A methionine on a loop, with an aspartate and a second methionine just after it, is the landmark of this site. The target is a toluene tolerance protein from Ponticaulis, possibly one domain of it, and the binder is a 71-residue minibinder.

Target sequence: MKTVLITAAMATALALPGWANTSYEPEGVIEIANERLATYLEDGILQAGEAEEFLDMIAVEQVGRFVLGKNARSASEDEMTAFQTAFKGYLGEQLQTHLGDMENVSFKVTNKIERDAEDMVIETEVTGDADNLSEVNWRLNKIDGEWKIVDVEAMDMWLALEQRAQFDAKLDANGGDVAALAAEL

Starting design: MTKKEKIKYYMSRGYEYFKNNPEFAKEFKEFFKELSLLEKKEFILFAILMDPGFEKYFKENGYYDLIKKKR

A model of the two together, with the target as the first chain:
Amino acid sequence: MKTVLITAAMATALALPGWANTSYEPEGVIEIANERLATYLEDGILQAGEAEEFLDMIAVEQVGRFVLGKNARSASEDEMTAFQTAFKGYLGEQLQTHLGDMENVSFKVTNKIERDAEDMVIETEVTGDADNLSEVNWRLNKIDGEWKIVDVEAMDMWLALEQRAQFDAKLDANGGDVAALAAEL
Amino acid sequence: MTKKEKIKYYMSRGYEYFKNNPEFAKEFKEFFKELSLLEKKEFILFAILMDPGFEKYFKENGYYDLIKKKR
């Protein structure tokens, strides 16, 4: 009895075309985003529950720690909880309010840059509305076996990196009061 | 400076700088007029996500009125 057919079937299942829609593969994250954007913005409006599903693709807790920079280590557990709740709510609200303005947008993967086995940059072109062709790049980390978004680059600026600079300045001005920062979100 | 460089220049200052530096904010208003509708939308979204105070700034300064909305 040869096991070649079983091995070939397993290899075929692992390499299925069009199954890049799994967060266990880095490109899958982009394709899931494309499918969700197409589905959620059918009428040009993103509902709160749909914003939450989009947020599940983002490593919000890890991004929240990153944007606090040095203040993440000195913040109390209660301060971190308040900030993480506020930061996630803020991101969801902004997605719900503004993402619908990008109706008919899709991301075409053009390049991949492996930084580490668990750290990737996926380069994409914005497609759909042809007069709005720009580049968006995605920083992904592998977390508990799933790839999650940890940063986005648009207009040649990394968003979470810029957020960190802004939050650092605010925290320097308020004496490192993370709870006060959370209340401003 | 190129348009891309000016976008970064204004964006990276953040809302508190705009608030505290009225001549800088005045220069920004003139630059913003030069942006296309799509560039304005991209700038506004990125700026608000980067620094929440920008949303209040854009509303208070009538920038949404500068962007024609299809109704």
């Amino acid at each position: 009895m040869k096991t070649v057919l079983i091995t070939a079937a397993m290899a075929t299942a692992l390499a299925l075309p069009g199954w890049a829609n799994t967060s266990y593969e880095p490109e899958g994250v982009i394709e899931i985003a494309n499918e969700r954007l197409a589905t959620y913005l059918e009428d040009g409006i993103l509902q709160a529950g749909e914003a939450e599903e989009f947020l599940d693709m983002i490593a919000v807790e890890q991004v929240g720690r990153f944007v606090l920079g040095k203040n993440a280590r000195s913040a109390s557990e209660d301060e971190m909880t308040a900030f993480q709740t506020a930061f996630k709510g803020y991101l969801g609200e902004q997605l719900q309010t503004h993402l619908g303005d990008m109706e008919n947008v899709s991301f075409k993967v053009t390049n991949k840059i492996e930084r580490d086995a668990e750290d990737m940059v996926i380069e994409t072109e914005v497609t759909g509305d042809a007069d709005n062709l720009s580049e968006v790049n995605w920083r992904l980390n592998k977390i508990d076996g799933e790839w999650k978004i940890v940063d986005v680059e648009a207009m040649d600026m990394w968003l979470a990196l810029e957020q960190r600079a802004q939050f650092d300045a605010k925290l320097d001005a308020n004496g490192g009061d993370v709870a006060a920062l959370a209340a401003e979100l | 400076m190129t348009k891309k460089e000016k976008i970064k220049y204004y964006m990276s200052r953040g809302y508190e700088y705009f608030k505290n530096n009225p001549e800088f904010a005045k220069e920004f208003k003139e630059f913003f007029k030069e942006l296309s509708l799509l560039e304005k939308k991209e700038f506004i979204l990125f700026a608000i996500l980067m620094d929440p105070g920008f949303e209040k700034y854009f509303k208070e300064n009538g920038y949404y009125d500068l962007i024609k909305k299809k109704r």

That methionine is the target's M155. At the start, helices 1 and 4 of the binder meet its loop, and helix 4 continues across the target helices carrying Y90 to H98 and L159 to K170. Every structure and outcome here comes from computer prediction, and nothing is measured at the bench. Each trial mutates the binder and is compared with the working design, the best one up to that point.

## Trial 1: M11E, F46Y, D51Q, P52M

The combination of M11E, F46Y, D51Q and P52M is predicted to give a much worse binder. In the starting design, M11 and F46 share the target's M155 and M157, D51 forms a salt bridge with the target's K170, and P52 rests on its Y90. The variant cannot be placed reliably. A charge and a hydroxyl near the methionines could be costly, as could the missing acid, but the mutations cannot be separated.

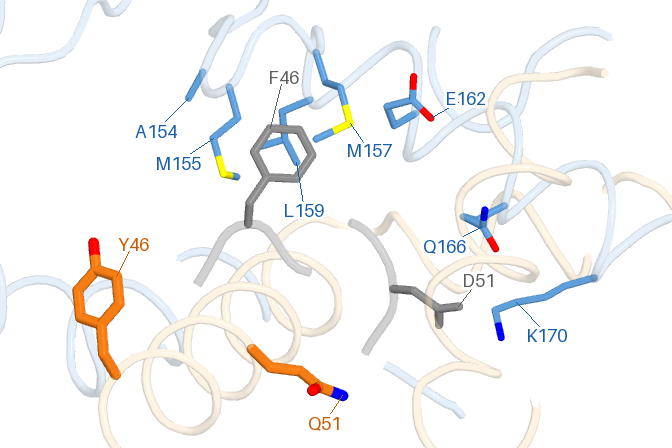
F46Y and D51Q, laid onto the earlier pose near the target's M155, M157 and K170, with old side chains gray, new ones orange and target residues blue. Only one of the repeated predictions is pictured each time, with dashes for its possible hydrogen bonds; a bond that most other predictions lack is treated as absent in the text.

## Trial 2: S12T, E42K, L45M, F46A

With S12T, E42K, L45M and F46A, the model falls far short of the working design and has no dependable pose. Beforehand, S12 makes a backbone hydrogen bond to the target's Q166, while E42 lies against its M155 and L45 against its H98. F46 spans the target's M155, M157, W158, L159 and E162. Alanine cannot fill the space of that ring, which makes it a plausible but unproven cause.

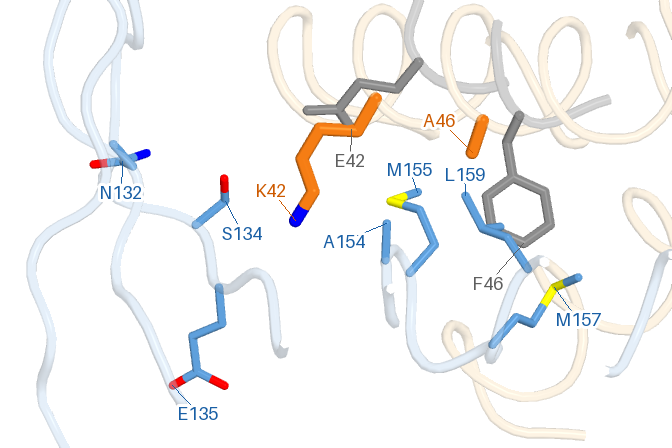
F46A and E42K, with the target's S134, A154, M155, M157 and L159.

## Trial 3: E16R, F43M, L49V, M50E

All told, the variant with E16R, F43M, L49V and M50E is expected to bind far more weakly. E16 has no lasting contact to lose, and F43 only grazes the target's M155. The others are more involved: L49 sits against the target's Q94 and L159, and M50 against its E162 and Q166. No trustworthy pose emerges. Valine shortens the reach at 49 and glutamate brings an acid close to the target's E162, so either might contribute.

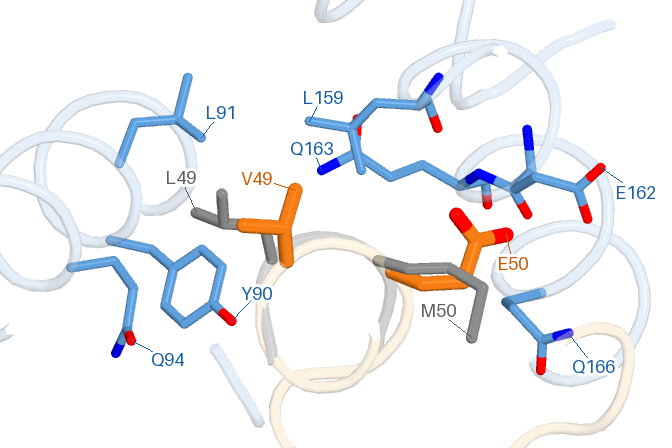
M50E and L49V, laid onto the earlier pose near the target's Q94, L159, E162 and Q166.

## Trial 4: L49R

The L49R variant is likely to bind much less tightly than the working design. On helix 4, the leucine fits against the target's Q94 and L159, with a backbone hydrogen bond to Q163. With arginine the complex no longer settles into a credible arrangement. This single mutation suggests that a long, charged side chain is a poor fit beside the target's L159.

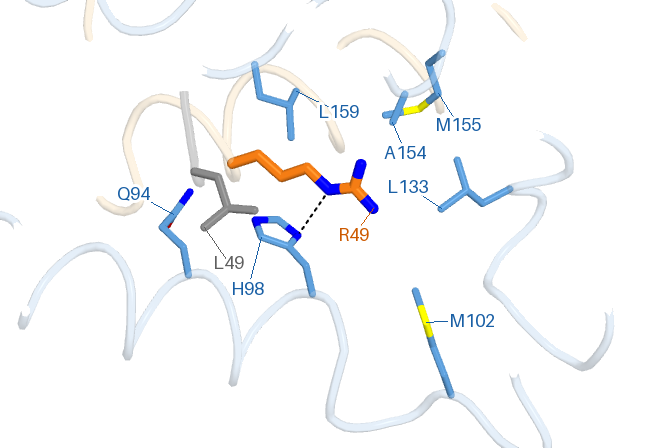
L49R, with the target's Q94, H98, M102 and L159.

## Trial 5: I7Q

Here I7Q sharply lowers predicted binding. The isoleucine, on helix 1, makes a nonpolar contact with the target's M155, and with glutamine the binder's placement becomes uncertain. An amide is a poor partner for methionine, so this modest contact may matter more than it appears to. An effect on the binder's own fold is also possible.

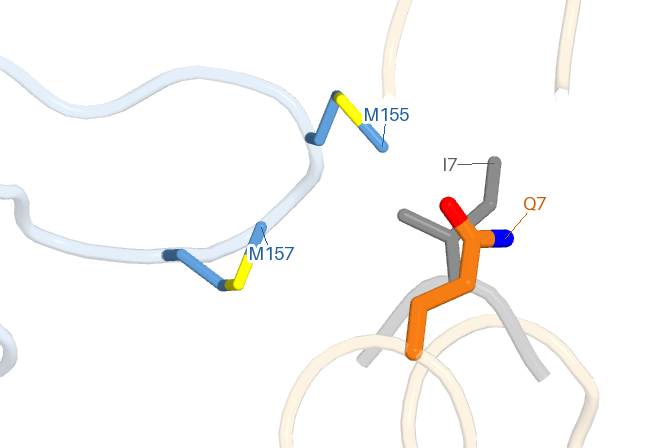
I7Q, with the target's M155 and M157.

## Trial 6: F46R

F46R is predicted to make a much poorer binder. The phenylalanine covers the largely hydrophobic stretch from the target's M155 to L159, and the arginine variant yields no reliable pose. The target's E162 is nearby, but a possible charge pair evidently does not compensate. Together with the tyrosine and alanine variants, this points to a need for a large, fully nonpolar side chain, though only arginine is tested alone.

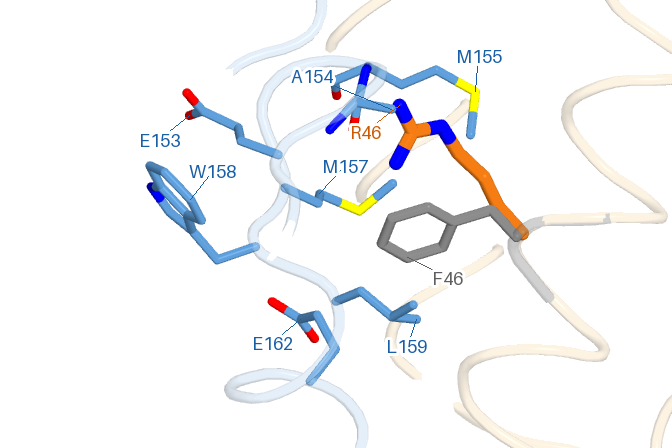
F46R, laid onto the earlier pose near the target's M155, M157, W158, L159 and E162.

## Trial 7: L49Q

In the prediction, L49Q trails the working design by a wide margin. Glutamine is uncharged and close to leucine in size, yet no convincing pose replaces the leucine's contacts with the target's Q94 and L159. Charge alone therefore seems not to explain the arginine result. The position probably needs a nonpolar side chain, and the valine variant hints that length counts too. The starting design remains the working design.

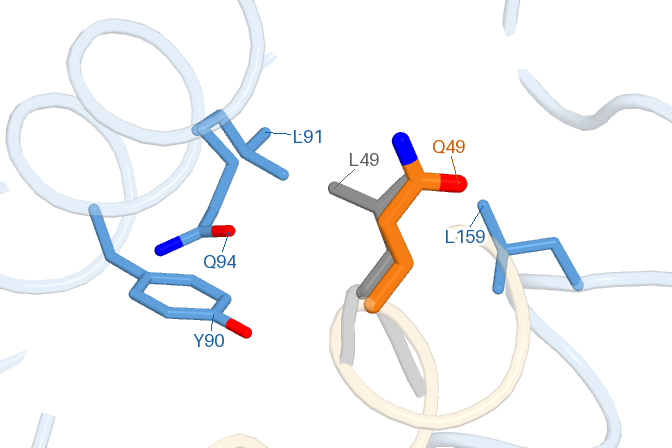
L49Q, laid onto the earlier pose near the target's Y90, L91, Q94 and L159.

## Trial 8: K40Q

The K40Q variant is expected to bind the target more strongly. Neither lysine nor glutamine at this helix 4 position stays in touch with the target, although the binder's I48 gains a contact with the target's H98. Removing a charge from a lysine-rich stretch might steady the helix, but the contacts do not really explain the gain. K40Q is carried forward.

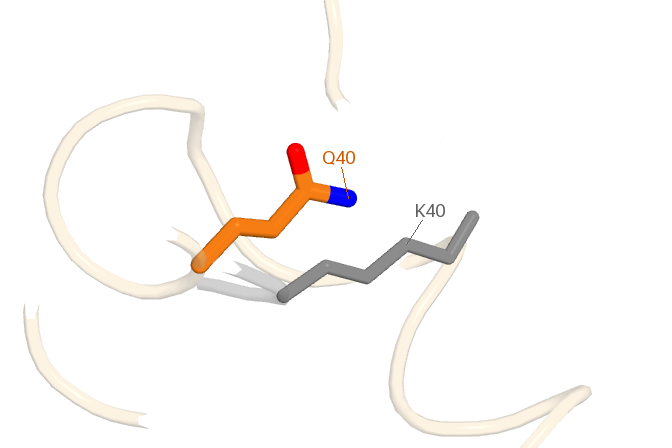
K40Q, with no target residue close enough to be drawn.

## Trial 9: R71K

R71K is likely to bind about as well as the working design. This is the binder's last residue, in a loop, and neither side chain holds a lasting contact with the target. Exchanging one positive charge for another there would be expected to matter little. The mutation is set aside.

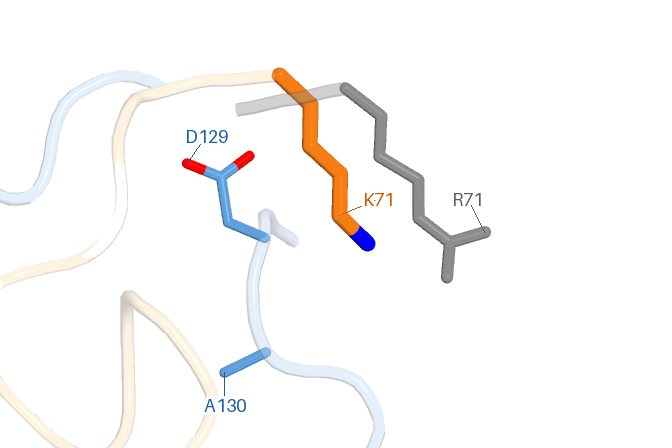
R71K, with the target's D129 and A130.

## Trial 10: I48V

Here I48V keeps predicted binding steady. Like isoleucine, valine makes a backbone hydrogen bond to the target's Y90 and lies against its Q94 and H98, so the extra carbon seems dispensable. Elsewhere, the binder's S36 and L49 gain hydrogen bonds to the target's N132 and Y90, and P52 reaches its K170. The binder's E55 loses its hydrogen bond to the target's Q94. The working design stays as it is.

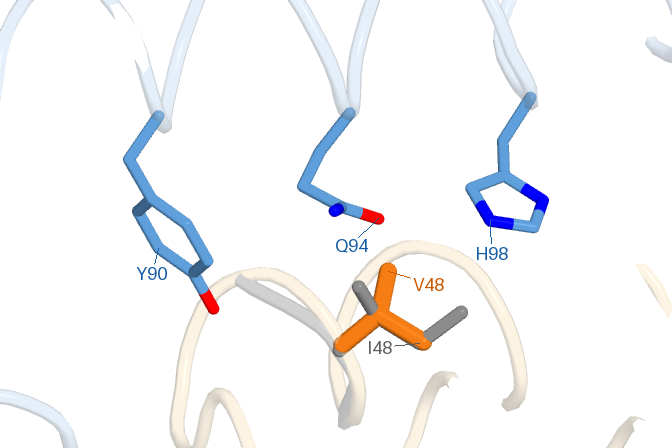
I48V, with the target's Y90, Q94 and H98.

## Trial 11: K8V, L45M, M50Y

Together, K8V, L45M and M50Y are predicted to give a far worse binder. The original side chains all touch the target: K8 at M157, L45 at H98, and M50 at E162 and Q166. The variant has no dependable pose. Tyrosine may be too bulky against the target helix, and valine is both shorter than lysine and less suited to a helix. L45M also appears in trial 2, but neither trial isolates it.

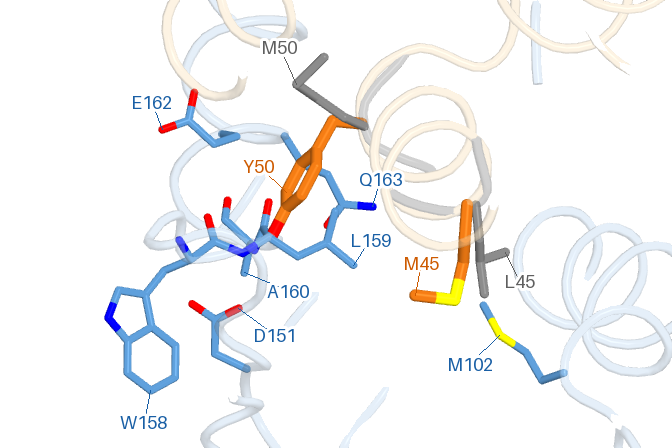
M50Y and L45M, laid onto the earlier pose near the target's M102, L159, E162 and Q163.

## Trial 12: S12R, K41L, M50S

The set S12R, K41L and M50S outperforms the working design in the prediction. R12 keeps the backbone hydrogen bond to the target's Q166 and adds a salt bridge and packing with its E162. L41 gives up the lysine's hydrogen bond to the backbone of the target's D101, but stays against that residue and also reaches M102. S50 touches the target's Q163 instead of E162 and Q166, and the binder's M11 loses contact with the target's M155.

The small serine may leave room for arginine to reach the target's E162, while leucine suits the nonpolar M102. No mutation can take the credit alone, and all three are carried forward.

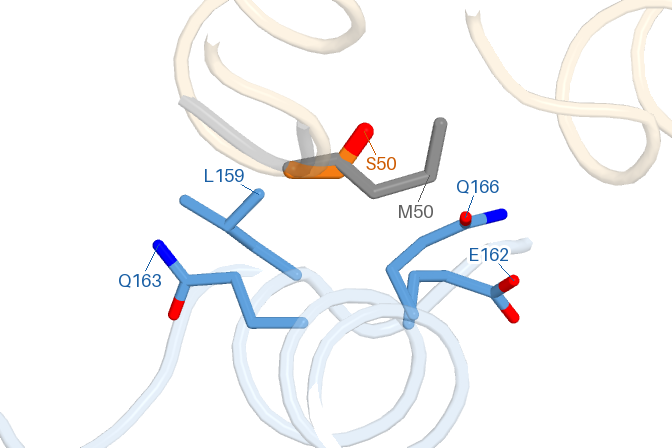
M50S, with the target's L159, E162, Q163 and Q166.

## Trial 13: M11V, R12H, L38T, L41A

Overall, the variant with M11V, R12H, L38T and L41A is expected to bind much more weakly. V11 keeps the target's M157 and adds E162, but H12 offers that glutamate only a hydrogen bond in place of a salt bridge. T38 loses the leucine's contacts with the target's V126, N132 and L133, and A41 merely brushes its D101 and M102.

The binder's E42 and F46 also let go of the target's M155 and A154 respectively, and its E55 comes near the like charge of the target's E93. Thinner hydrophobic packing and the lost charge pair probably share the blame.

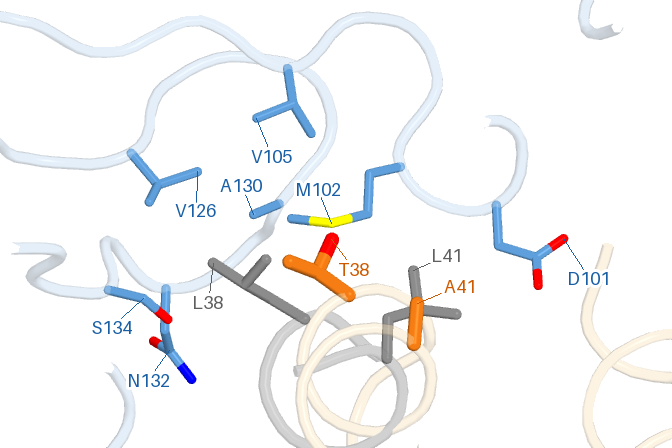
L38T and L41A, with the target's D101, M102, V126 and N132.

## Trial 14: R71K

Tried on the current working design, R71K is likely to bind about equally well. Where arginine has no lasting contact, K71 shows a backbone hydrogen bond to the target's D129, and the binder's S50 picks up the target's E162. A bond at a presumably mobile chain end may be worth little. The mutation is not kept from this trial.

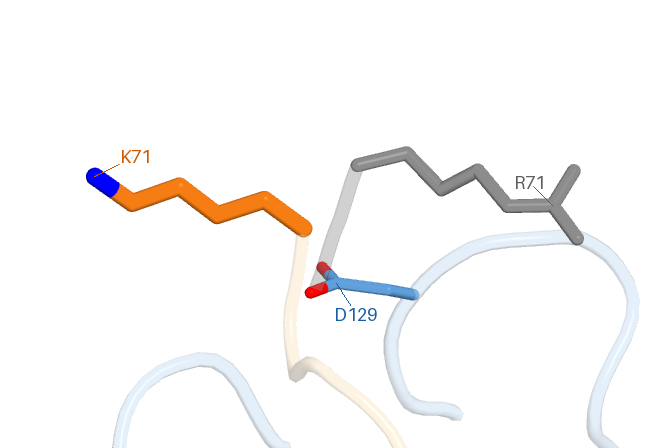
R71K, with the target's D129.

## Trial 15: E42I, I48V, E55K, R71K

Here E42I, I48V, E55K and R71K together raise predicted binding. At 42, the glutamate's hydrogen bond to the target's S134 gives way to isoleucine packed among its L133, A154 and M155, a nonpolar surface that should suit it. On helix 5, K55 trades a hydrogen bond to the target's Q94 for a salt bridge with its E93. V48 keeps the target's Y90 and Q94 but not H98, and K71 makes no lasting contact.

Nearby, the binder's I7, K8 and E39 gain the target's M157, D156 and M155 respectively, while L38 loses N132 and F46 loses M155. Since I48V and R71K are each neutral alone in earlier trials, E42I and E55K are the likelier contributors, though neither is isolated. All four are carried forward.

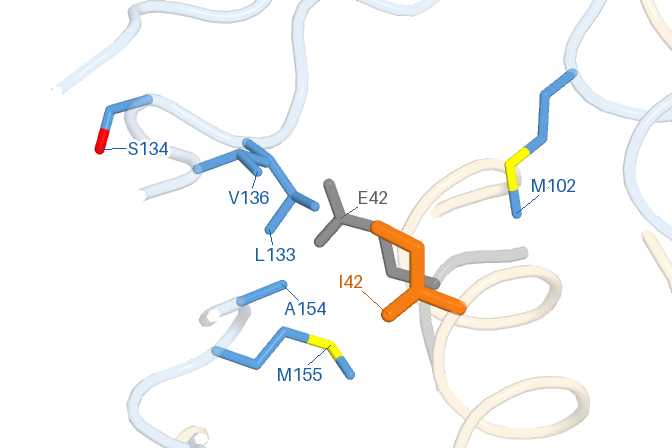
E42I, with the target's L133, S134, A154 and M155.

## Trial 16: K4R

K4R is predicted to be a neutral change. On helix 1, arginine preserves the lysine's salt bridge and packing with the target's D156 and adds a contact with its M155. Either positive side chain seems to satisfy the aspartate, and the working design keeps K4.

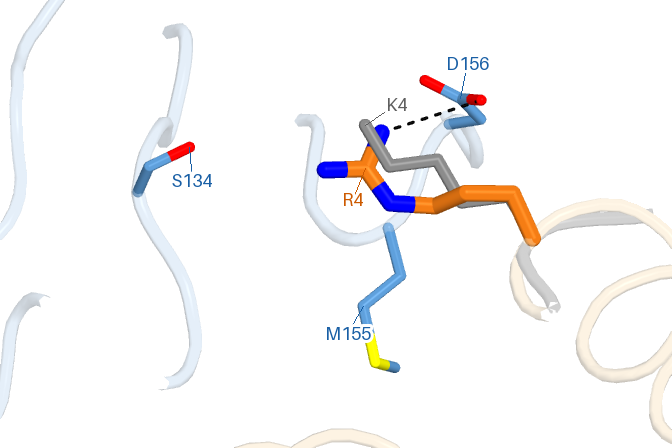
K4R, with the target's S134, M155 and D156.

## What the target asks of a binder

The best design is the one from trial 15, carrying S12R, K40Q, K41L, E42I, I48V, M50S, E55K and R71K. Its modelled interface is confident, and it is predicted to bind far better than the start.

Final design: MTKKEKIKYYMRRGYEYFKNNPEFAKEFKEFFKELSLLEQLIFILFAVLSDPGFKKYFKENGYYDLIKKKK

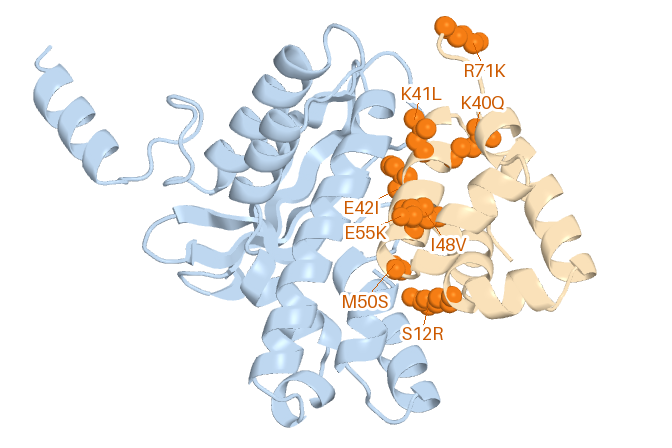
The whole final complex, with the target pale blue, the binder pale orange and the side chains that differ from the start as orange spheres.

The predictions favor a nonpolar center. The firmest evidence is for the binder's I7 against the target's M155 and M157, F46 against its V152, A154, M157 and L159, and L49 against its Y90, L91, Q94 and L159. Combined mutations also support substantial hydrophobic side chains at binder positions 38, 41 and 42, covering the target's M102, L133 and A154.

Around that center, the models favor complementary charges: the binder's K4, R12, K55 and K70 pair with the target's D156, E162, E93 and E103, and its D51 with the target's K170. None of these pairs is removed or added in isolation. Serine at binder position 50 works alongside R12, and glutamine is preferred to lysine at 40 for unclear reasons. Positions 4 and 71 accept lysine or arginine, and 48 accepts isoleucine or valine.

The predictions argue most clearly against polar or charged side chains at binder positions 7, 46 and 49. More tentatively, they discourage trimming the leucines at 38 and 41, or placing an acid or a bulky ring at 50.